User: How can an antibody grip a surface of β-strands where hydrophobic side chains lie among charged ones and backbone groups need hydrogen-bond partners? My target is a DUF6916 domain-containing protein from Pseudomonas.

Target sequence: MKENDETMAAITLRERFVRAEGESFQLLLAPGQTLDVTLQTVEERKAMNVRYECFSLLFLLPAEVQLPQAVYRLGHEGDCWDLLMTPTRPDETGRQGLEAIFHREKESALQTV

Starting antibody Fv: VH: EVQLVQSGAEVKKPGESLKISCKGSGYSFTDHWTGWVRQMPGKGLEWMGIILPFGGPARYSPSFQGQVTISADKSITTAYLQWSSLKASDTAMYYCARSPSQDRLSAIDLWGQGTLVTVSS VL: DIVMTQTPLSSPVTLGQPASISCRSSQSLEFLAGISLLSWLQQRPGQPPRLLIYEASIRYSGVPDRFSGSGAGTDFTLKISRVEAEDVGVYYCMQALALTITFGGGTKVEIK

The predicted pose of the binder on its target:
Amino acid sequence: MKENDETMAAITLRERFVRAEGESFQLLLAPGQTLDVTLQTVEERKAMNVRYECFSLLFLLPAEVQLPQAVYRLGHEGDCWDLLMTPTRPDETGRQGLEAIFHREKESALQTV
Amino acid sequence: EVQLVQSGAEVKKPGESLKISCKGSGYSFTDHWTGWVRQMPGKGLEWMGIILPFGGPARYSPSFQGQVTISADKSITTAYLQWSSLKASDTAMYYCARSPSQDRLSAIDLWGQGTLVTVSS
Amino acid sequence: DIVMTQTPLSSPVTLGQPASISCRSSQSLEFLAGISLLSWLQQRPGQPPRLLIYEASIRYSGVPDRFSGSGAGTDFTLKISRVEAEDVGVYYCMQALALTITFGGGTKVEIK
Repeated sequence: MKENDETMAAITLRERFVRAEGESFQLLLAPGQTLDVTLQTVEERKAMNVRYECFSLLFLLPAEVQLPQAVYRLGHEGDCWDLLMTPTRPDETGRQGLEAIFHREKESALQTV
Repeated sequence: EVQLVQSGAEVKKPGESLKISCKGSGYSFTDHWTGWVRQMPGKGLEWMGIILPFGGPARYSPSFQGQVTISADKSITTAYLQWSSLKASDTAMYYCARSPSQDRLSAIDLWGQGTLVTVSS
Repeated sequence: DIVMTQTPLSSPVTLGQPASISCRSSQSLEFLAGISLLSWLQQRPGQPPRLLIYEASIRYSGVPDRFSGSGAGTDFTLKISRVEAEDVGVYYCMQALALTITFGGGTKVEIK
């Protein structure tokens, strides 16, 4: 944490997603087939230790769409991610959620050996 | 150094079980997908399946589903490939490999040295 | 499964001359505009594969600039601008658009 203000000005992966809460993302279902999904919530979770961060993404699927647990390719504004995503219970409107979890070393943390 | 180190060569008979290992070192094991690739003698590469050590069950290529078991033990940073009953057609070189990060499966950037498995009667 | 077809099967090349390897997929590998999920691997004799190019055209760290990838959709090319002795080996294209990763059949580059 002797990292300078320029490093603190760079956003983390979690912040990248927090800034996109409520926005539409693209989920790849098959070659040439994408589904628009909405990032509903970014939630911090307990990580295994202080060198790690853990957070979850909850996406809301369109009405009447149900997807199984699988690895999905997720796209947003030129970025893409390959994520294991798990269905969650439908929300109050009956729309299924789809959750991904990140557990990774903090980008600004010095690596301990 | 960052590396994947696989267990040594195996000579087995049909019907025997086998579990080979792939130990990741010098990097955060749980931040990366680990996969297995088969290369039969004189042939190309075949993707077998992958696992993310904290994220749940392995995922298999259809031709390998039910034929092998992929697992990992994150406490010792090791992935495994296992057969319950070997066939002569399982004779091949087996490579483990990793993704650059948990969110980037589309590239495979580090490979183990390979484990030669020979199955003959 | 997405079928990957490589040509040629073998490419004997004089040292210092270019080599060109083609890969065609049975389905488009494009996820987002401008991104095709195609990688090129090199396997030198007796060695494991190593990554050369990902996302069709992005050179992996430490890979010499004589290697370049191009193409999109279903048609892709790996070029070696000036073949060196260390470039002998088998080159594979690999798609990762689908969860089931598939490889091309390989192209052997050798010095004649």

Reply: It has to bury nonpolar surface while compensating the polar groups that lose water. All structures and binding outcomes here are computed predictions, not measurements. Antibody residues are marked VH or VL and numbered sequentially along each chain.

User: I need a binder at least as good as the start. Does VH T30V+R104G clear that bar?

Reply: No, it is predicted to fall far short. VH Thr30 grazes target Tyr52 and VH Arg104 grazes target Asp82, while the variant has no reliable pose. Such light contacts hardly explain the loss, though glycine may loosen CDR-H3. The start remains the current lead.

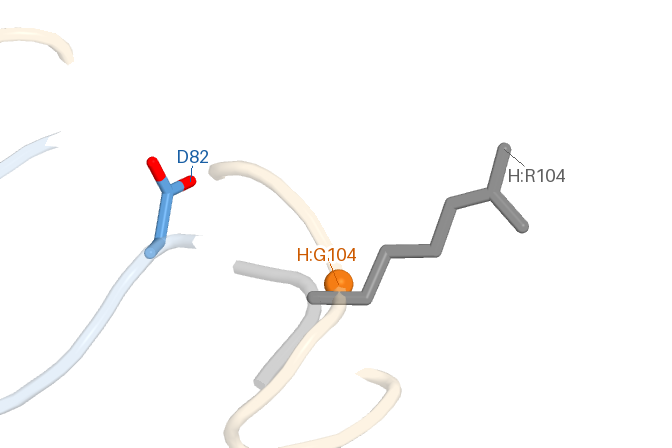
VH R104G near target Asp82, with the old side chain gray, the new one orange and target residues blue. Here and below, any dashes link polar atoms that lie close in one sampled model; a bond that most other predictions lack is treated as absent in the text.

User: What is the expected outcome of VL F31Y+A96P relative to the current lead?

Reply: Likely much impaired, with no dependable pose. VL Phe31 in CDR-L1 rests against target Leu28, Arg73, Leu74, Gly75 and Cys80, and the VL Ala96 backbone hydrogen-bonds to target Arg73. Burying a hydroxyl or constraining that backbone with proline could each be costly.

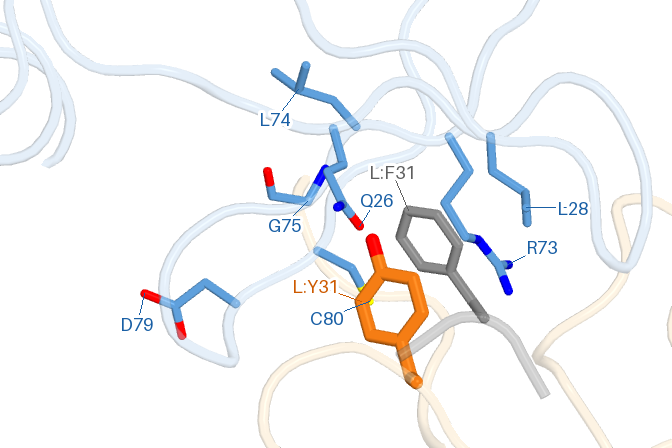
VL F31Y with target Leu28, Arg73 and Cys80.

User: Is VH L105I + VL F31Q an upgrade or a downgrade?

Reply: A predicted downgrade, and its placement is uncertain. VH Leu105 lies against target Asp82 and hydrogen-bonds to it through the backbone. Isoleucine's branching might disturb this, or polar glutamine might suit the VL Phe31 site poorly.

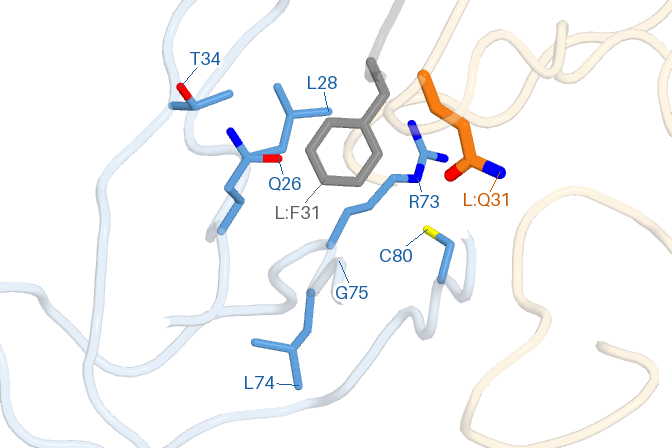
VL F31Q with target Leu28, Leu74 and Gly75.

User: Does VL L97K at least match the current lead?

Reply: No, its predicted binding falls short. VL Leu97 in CDR-L3 touches target Leu28 and Pro31, and the variant cannot be placed confidently. A positive charge may be unwelcome on that nonpolar patch.

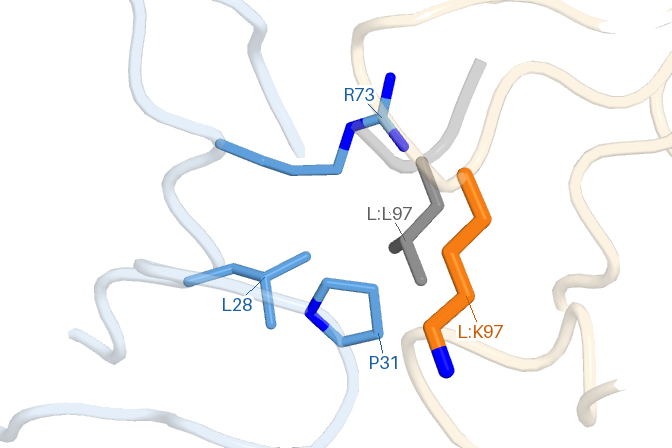
VL L97K with target Leu28, Pro31 and Arg73.

User: What should I expect from VH G55V + VL F31T?

Reply: Binding is predicted to be greatly impaired, with no settled pose. VH Gly55 in CDR-H2 skims target Leu84, and valine may crowd or strain that loop. Threonine may also be too small to cover the VL Phe31 site.

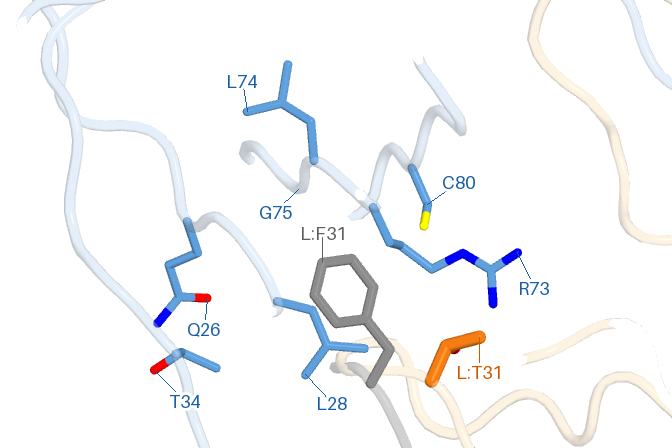
VL F31T with target Leu28, Arg73 and Cys80.

User: Upgrade or downgrade for VH L105D + VL F31Y?

Reply: A large computed downgrade, without a trustworthy pose. Replacing VH Leu105 with aspartate would put like charges together at target Asp82, but the VL tyrosine may contribute too.

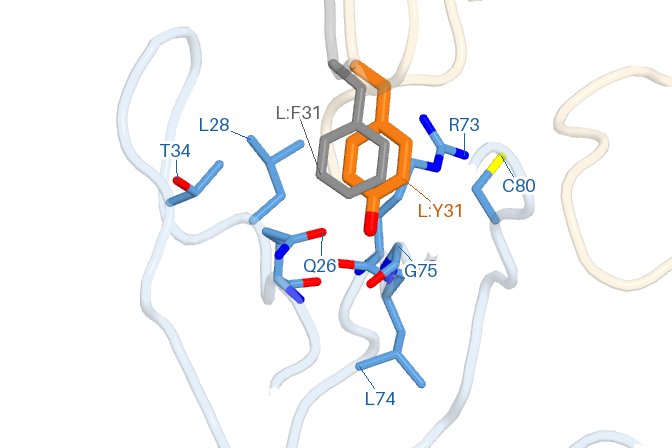
VL F31Y, laid onto the earlier design's pose, with target Leu28, Arg73 and Cys80.

User: Is VH S106T + VL L32A at least as good as the current lead?

Reply: No, it is predicted to be far worse, and its new contacts are unresolved. VL Leu32 covers target Gly75, while VH Ser106 brushes target Arg73 and Asp82. Alanine may surrender packing, and threonine may crowd CDR-H3.

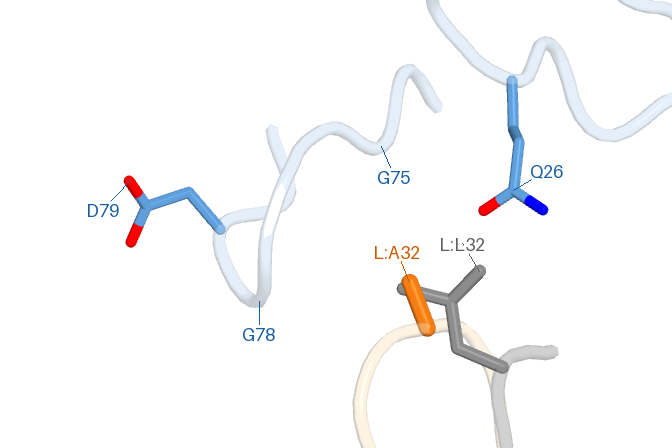
VL L32A with target Gly75 and Gly78.

User: Give me the expected outcome of VH D103E.

Reply: Likely impaired. VH Asp103 sits against target Trp81 and Phe102 and pairs backbone to backbone with target Asp82. The variant has no reliable pose, but since charge is conserved, the extra length is probably the difficulty.

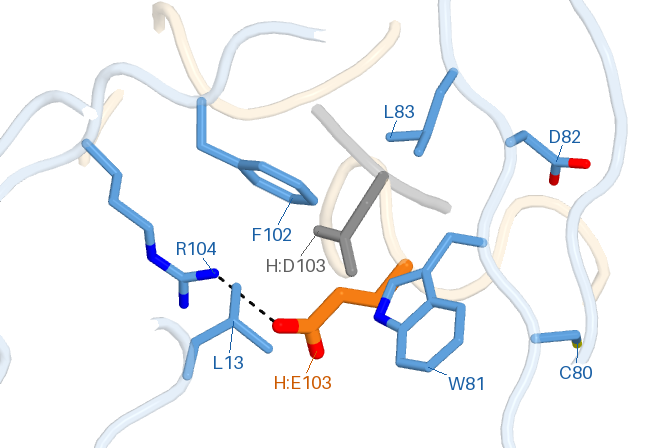
VH D103E with target Trp81, Asp82 and Phe102.

User: Is VH S28T+D31N a step up or down?

Reply: Neither; it is modelled as a sideways move, so the start still leads. In CDR-H1, VH Thr28 touches target Glu105 as serine does. VH Asn31 removes a negative charge near that glutamate but loosens contact with target Arg104, so the effects may cancel.

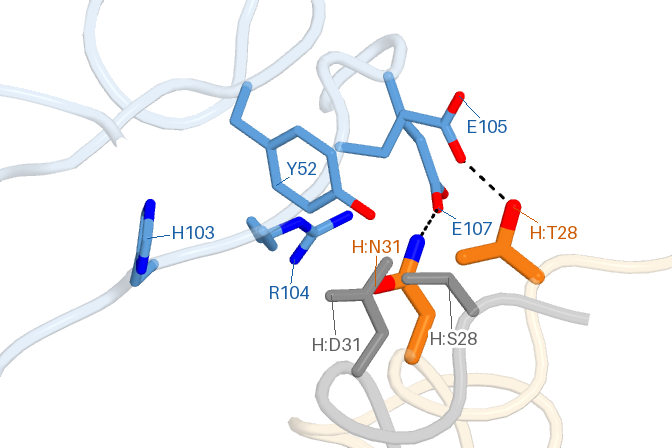
VH S28T+D31N with target Arg104 and Glu105.

User: Does VH S106T + VL Y60F meet the current lead's standard?

Reply: No, it falls short in the prediction, with uncertain placement. VL Tyr60 in CDR-L2 has no steady target contact and VH Ser106 only marginal ones, so the contacts leave this unexplained.

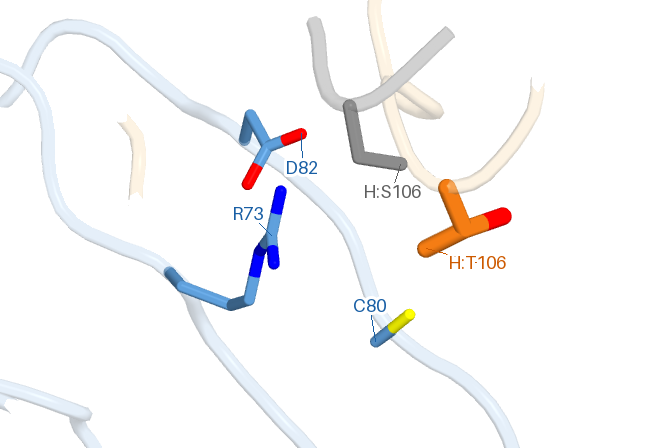
VH S106T with target Arg73, Cys80 and Asp82.

User: How is VH R104N + VL A98L expected to compare?

Reply: Likely improved, and it becomes the current lead. VL Ala98 makes no steady contact, whereas leucine reaches target Leu28 and Ala30. VH Asn104, like the arginine, only grazes target Asp82. Added hydrophobic burial is a plausible reason, though neither substitution is tested alone.

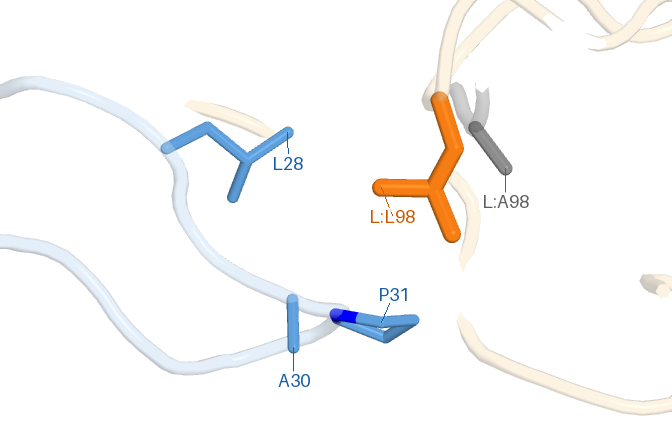
VL A98L with target Leu28, Ala30 and Pro31.

User: Is VL F31W+L97E an upgrade or a downgrade?

Reply: Neither; predicted binding is about the same, and the pair is not kept. VL Trp31 touches the same target residues as phenylalanine, suggesting that a larger aromatic fits. VL Glu97 keeps target Leu28 but loses target Pro31. One substitution could be masking the other.

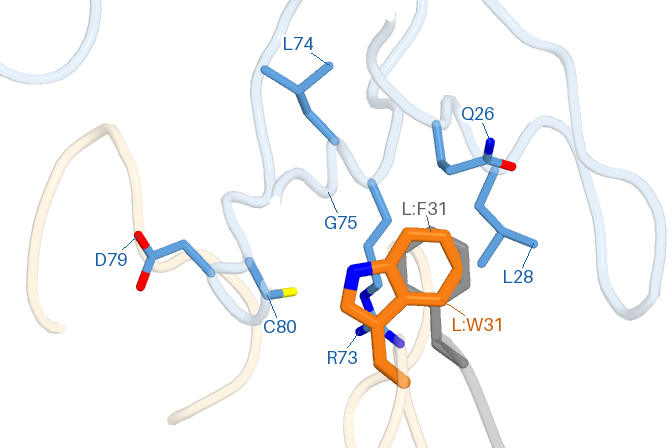
VL F31W with target Leu28, Arg73 and Cys80.

User: Does VL L37F clear the bar set by the current lead?

Reply: Yes, it is predicted to surpass it and is carried forward. Both leucine and phenylalanine at this CDR-L1 position lie against target Arg73. An aromatic face may suit the flat, positive guanidinium group better, perhaps through cation–π attraction.

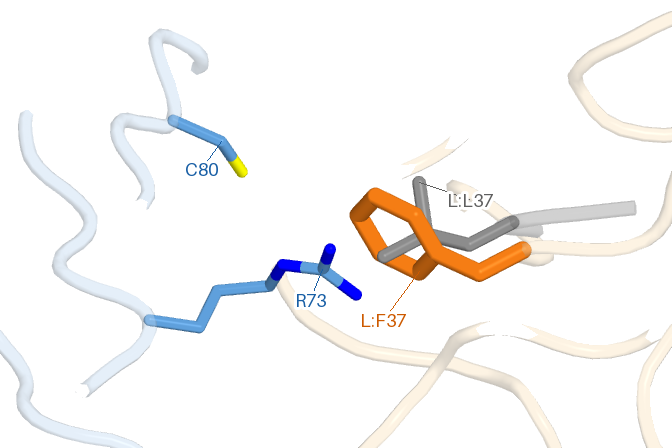
VL L37F with target Arg73 and Cys80.

User: What is the expected result of VH D31N + VL I35K?

Reply: Likely improved, and both join the current lead. VL Ile35 skims target Gly78 and Cys80, whereas lysine hydrogen-bonds to that glycine's backbone. VH Asn31 keeps the contact with target Arg104 and the hydrogen bond to the target Glu105 backbone, and now rests against that glutamate without a like charge. VH Ser28 also gains contact with target Glu105, while VH Gln102 leaves target Phe102. Relieved repulsion and the new bond may both help, although VH D31N brings no gain when paired with S28T.

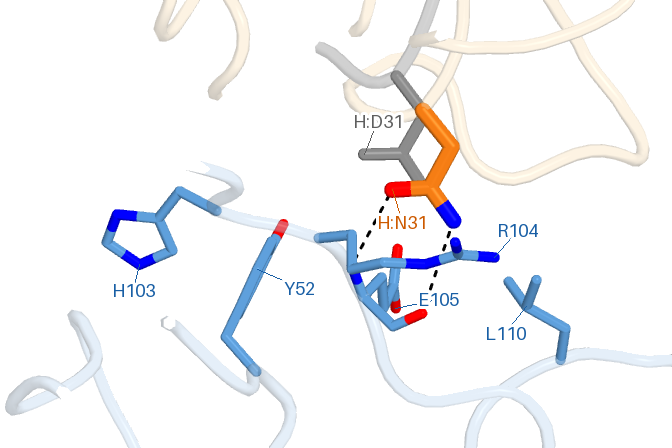
VH D31N with target Arg104 and Glu105.

User: Which way does VL F31L+L99H move binding?

Reply: It is a large predicted downgrade and is dropped. VL Leu31 retains target Leu28 and Arg73 but loses target Gln26, Thr34, Leu74, Gly75 and Cys80. VL His99 keeps leucine's contact with target Val71, adds target Tyr72, Arg73 and Asp82, and hydrogen-bonds to that aspartate and the valine's backbone. Among other shifts, VH Gln102 loses its hydrogen bond to target His103. Lost aromatic packing, or the cost of burying histidine, may outweigh the new bonds.

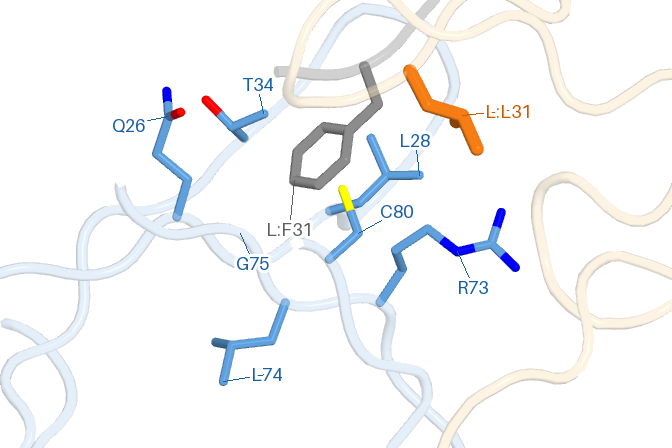
VL F31L with target Leu28, Arg73, Gly75 and Cys80.

User: Which design comes out best overall?

Reply: The one carrying VH D31N+R104N and VL I35K+L37F+A98L. It is predicted to bind far better than the start, with a confidently modelled interface.

Its sequence: VH: EVQLVQSGAEVKKPGESLKISCKGSGYSFTNHWTGWVRQMPGKGLEWMGIILPFGGPARYSPSFQGQVTISADKSITTAYLQWSSLKASDTAMYYCARSPSQDNLSAIDLWGQGTLVTVSS VL: DIVMTQTPLSSPVTLGQPASISCRSSQSLEFLAGKSFLSWLQQRPGQPPRLLIYEASIRYSGVPDRFSGSGAGTDFTLKISRVEAEDVGVYYCMQALLLTITFGGGTKVEIK

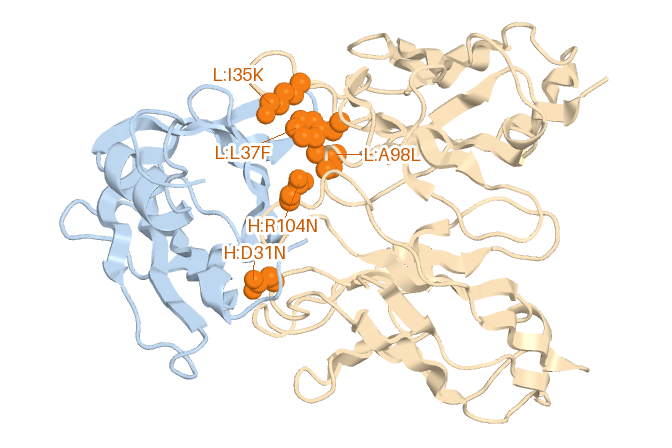
The whole final complex, with the target pale blue, the binder pale orange and side chains that differ from the start as orange spheres.

User: So what does this target want from a binder?

Reply: The predictions favor aromatic and hydrophobic coverage from VL: Phe31 across the patch around target Leu28 and Gly75, Phe37 against target Arg73, and leucines at 32, 97, 98 and 99 covering target Gly75, Pro31, Ala30 and Val71. The favored design keeps backbone hydrogen bonds from VH Asp103 and Leu105 to target Asp82, and from VL Ala96 and Leu97 to target Arg73. As a pair, neutral VH Asn31 beside target Glu105 and a hydrogen-bond donor, VL Lys35, beside target Gly78 are also favored.

The predictions disfavor lengthening VH Asp103 to glutamate and replacing VL Leu97 with lysine. They also advise caution at VL Phe31: only the tryptophan variant holds level, while those with tyrosine or a nonaromatic residue lose ground, though each carries a second substitution.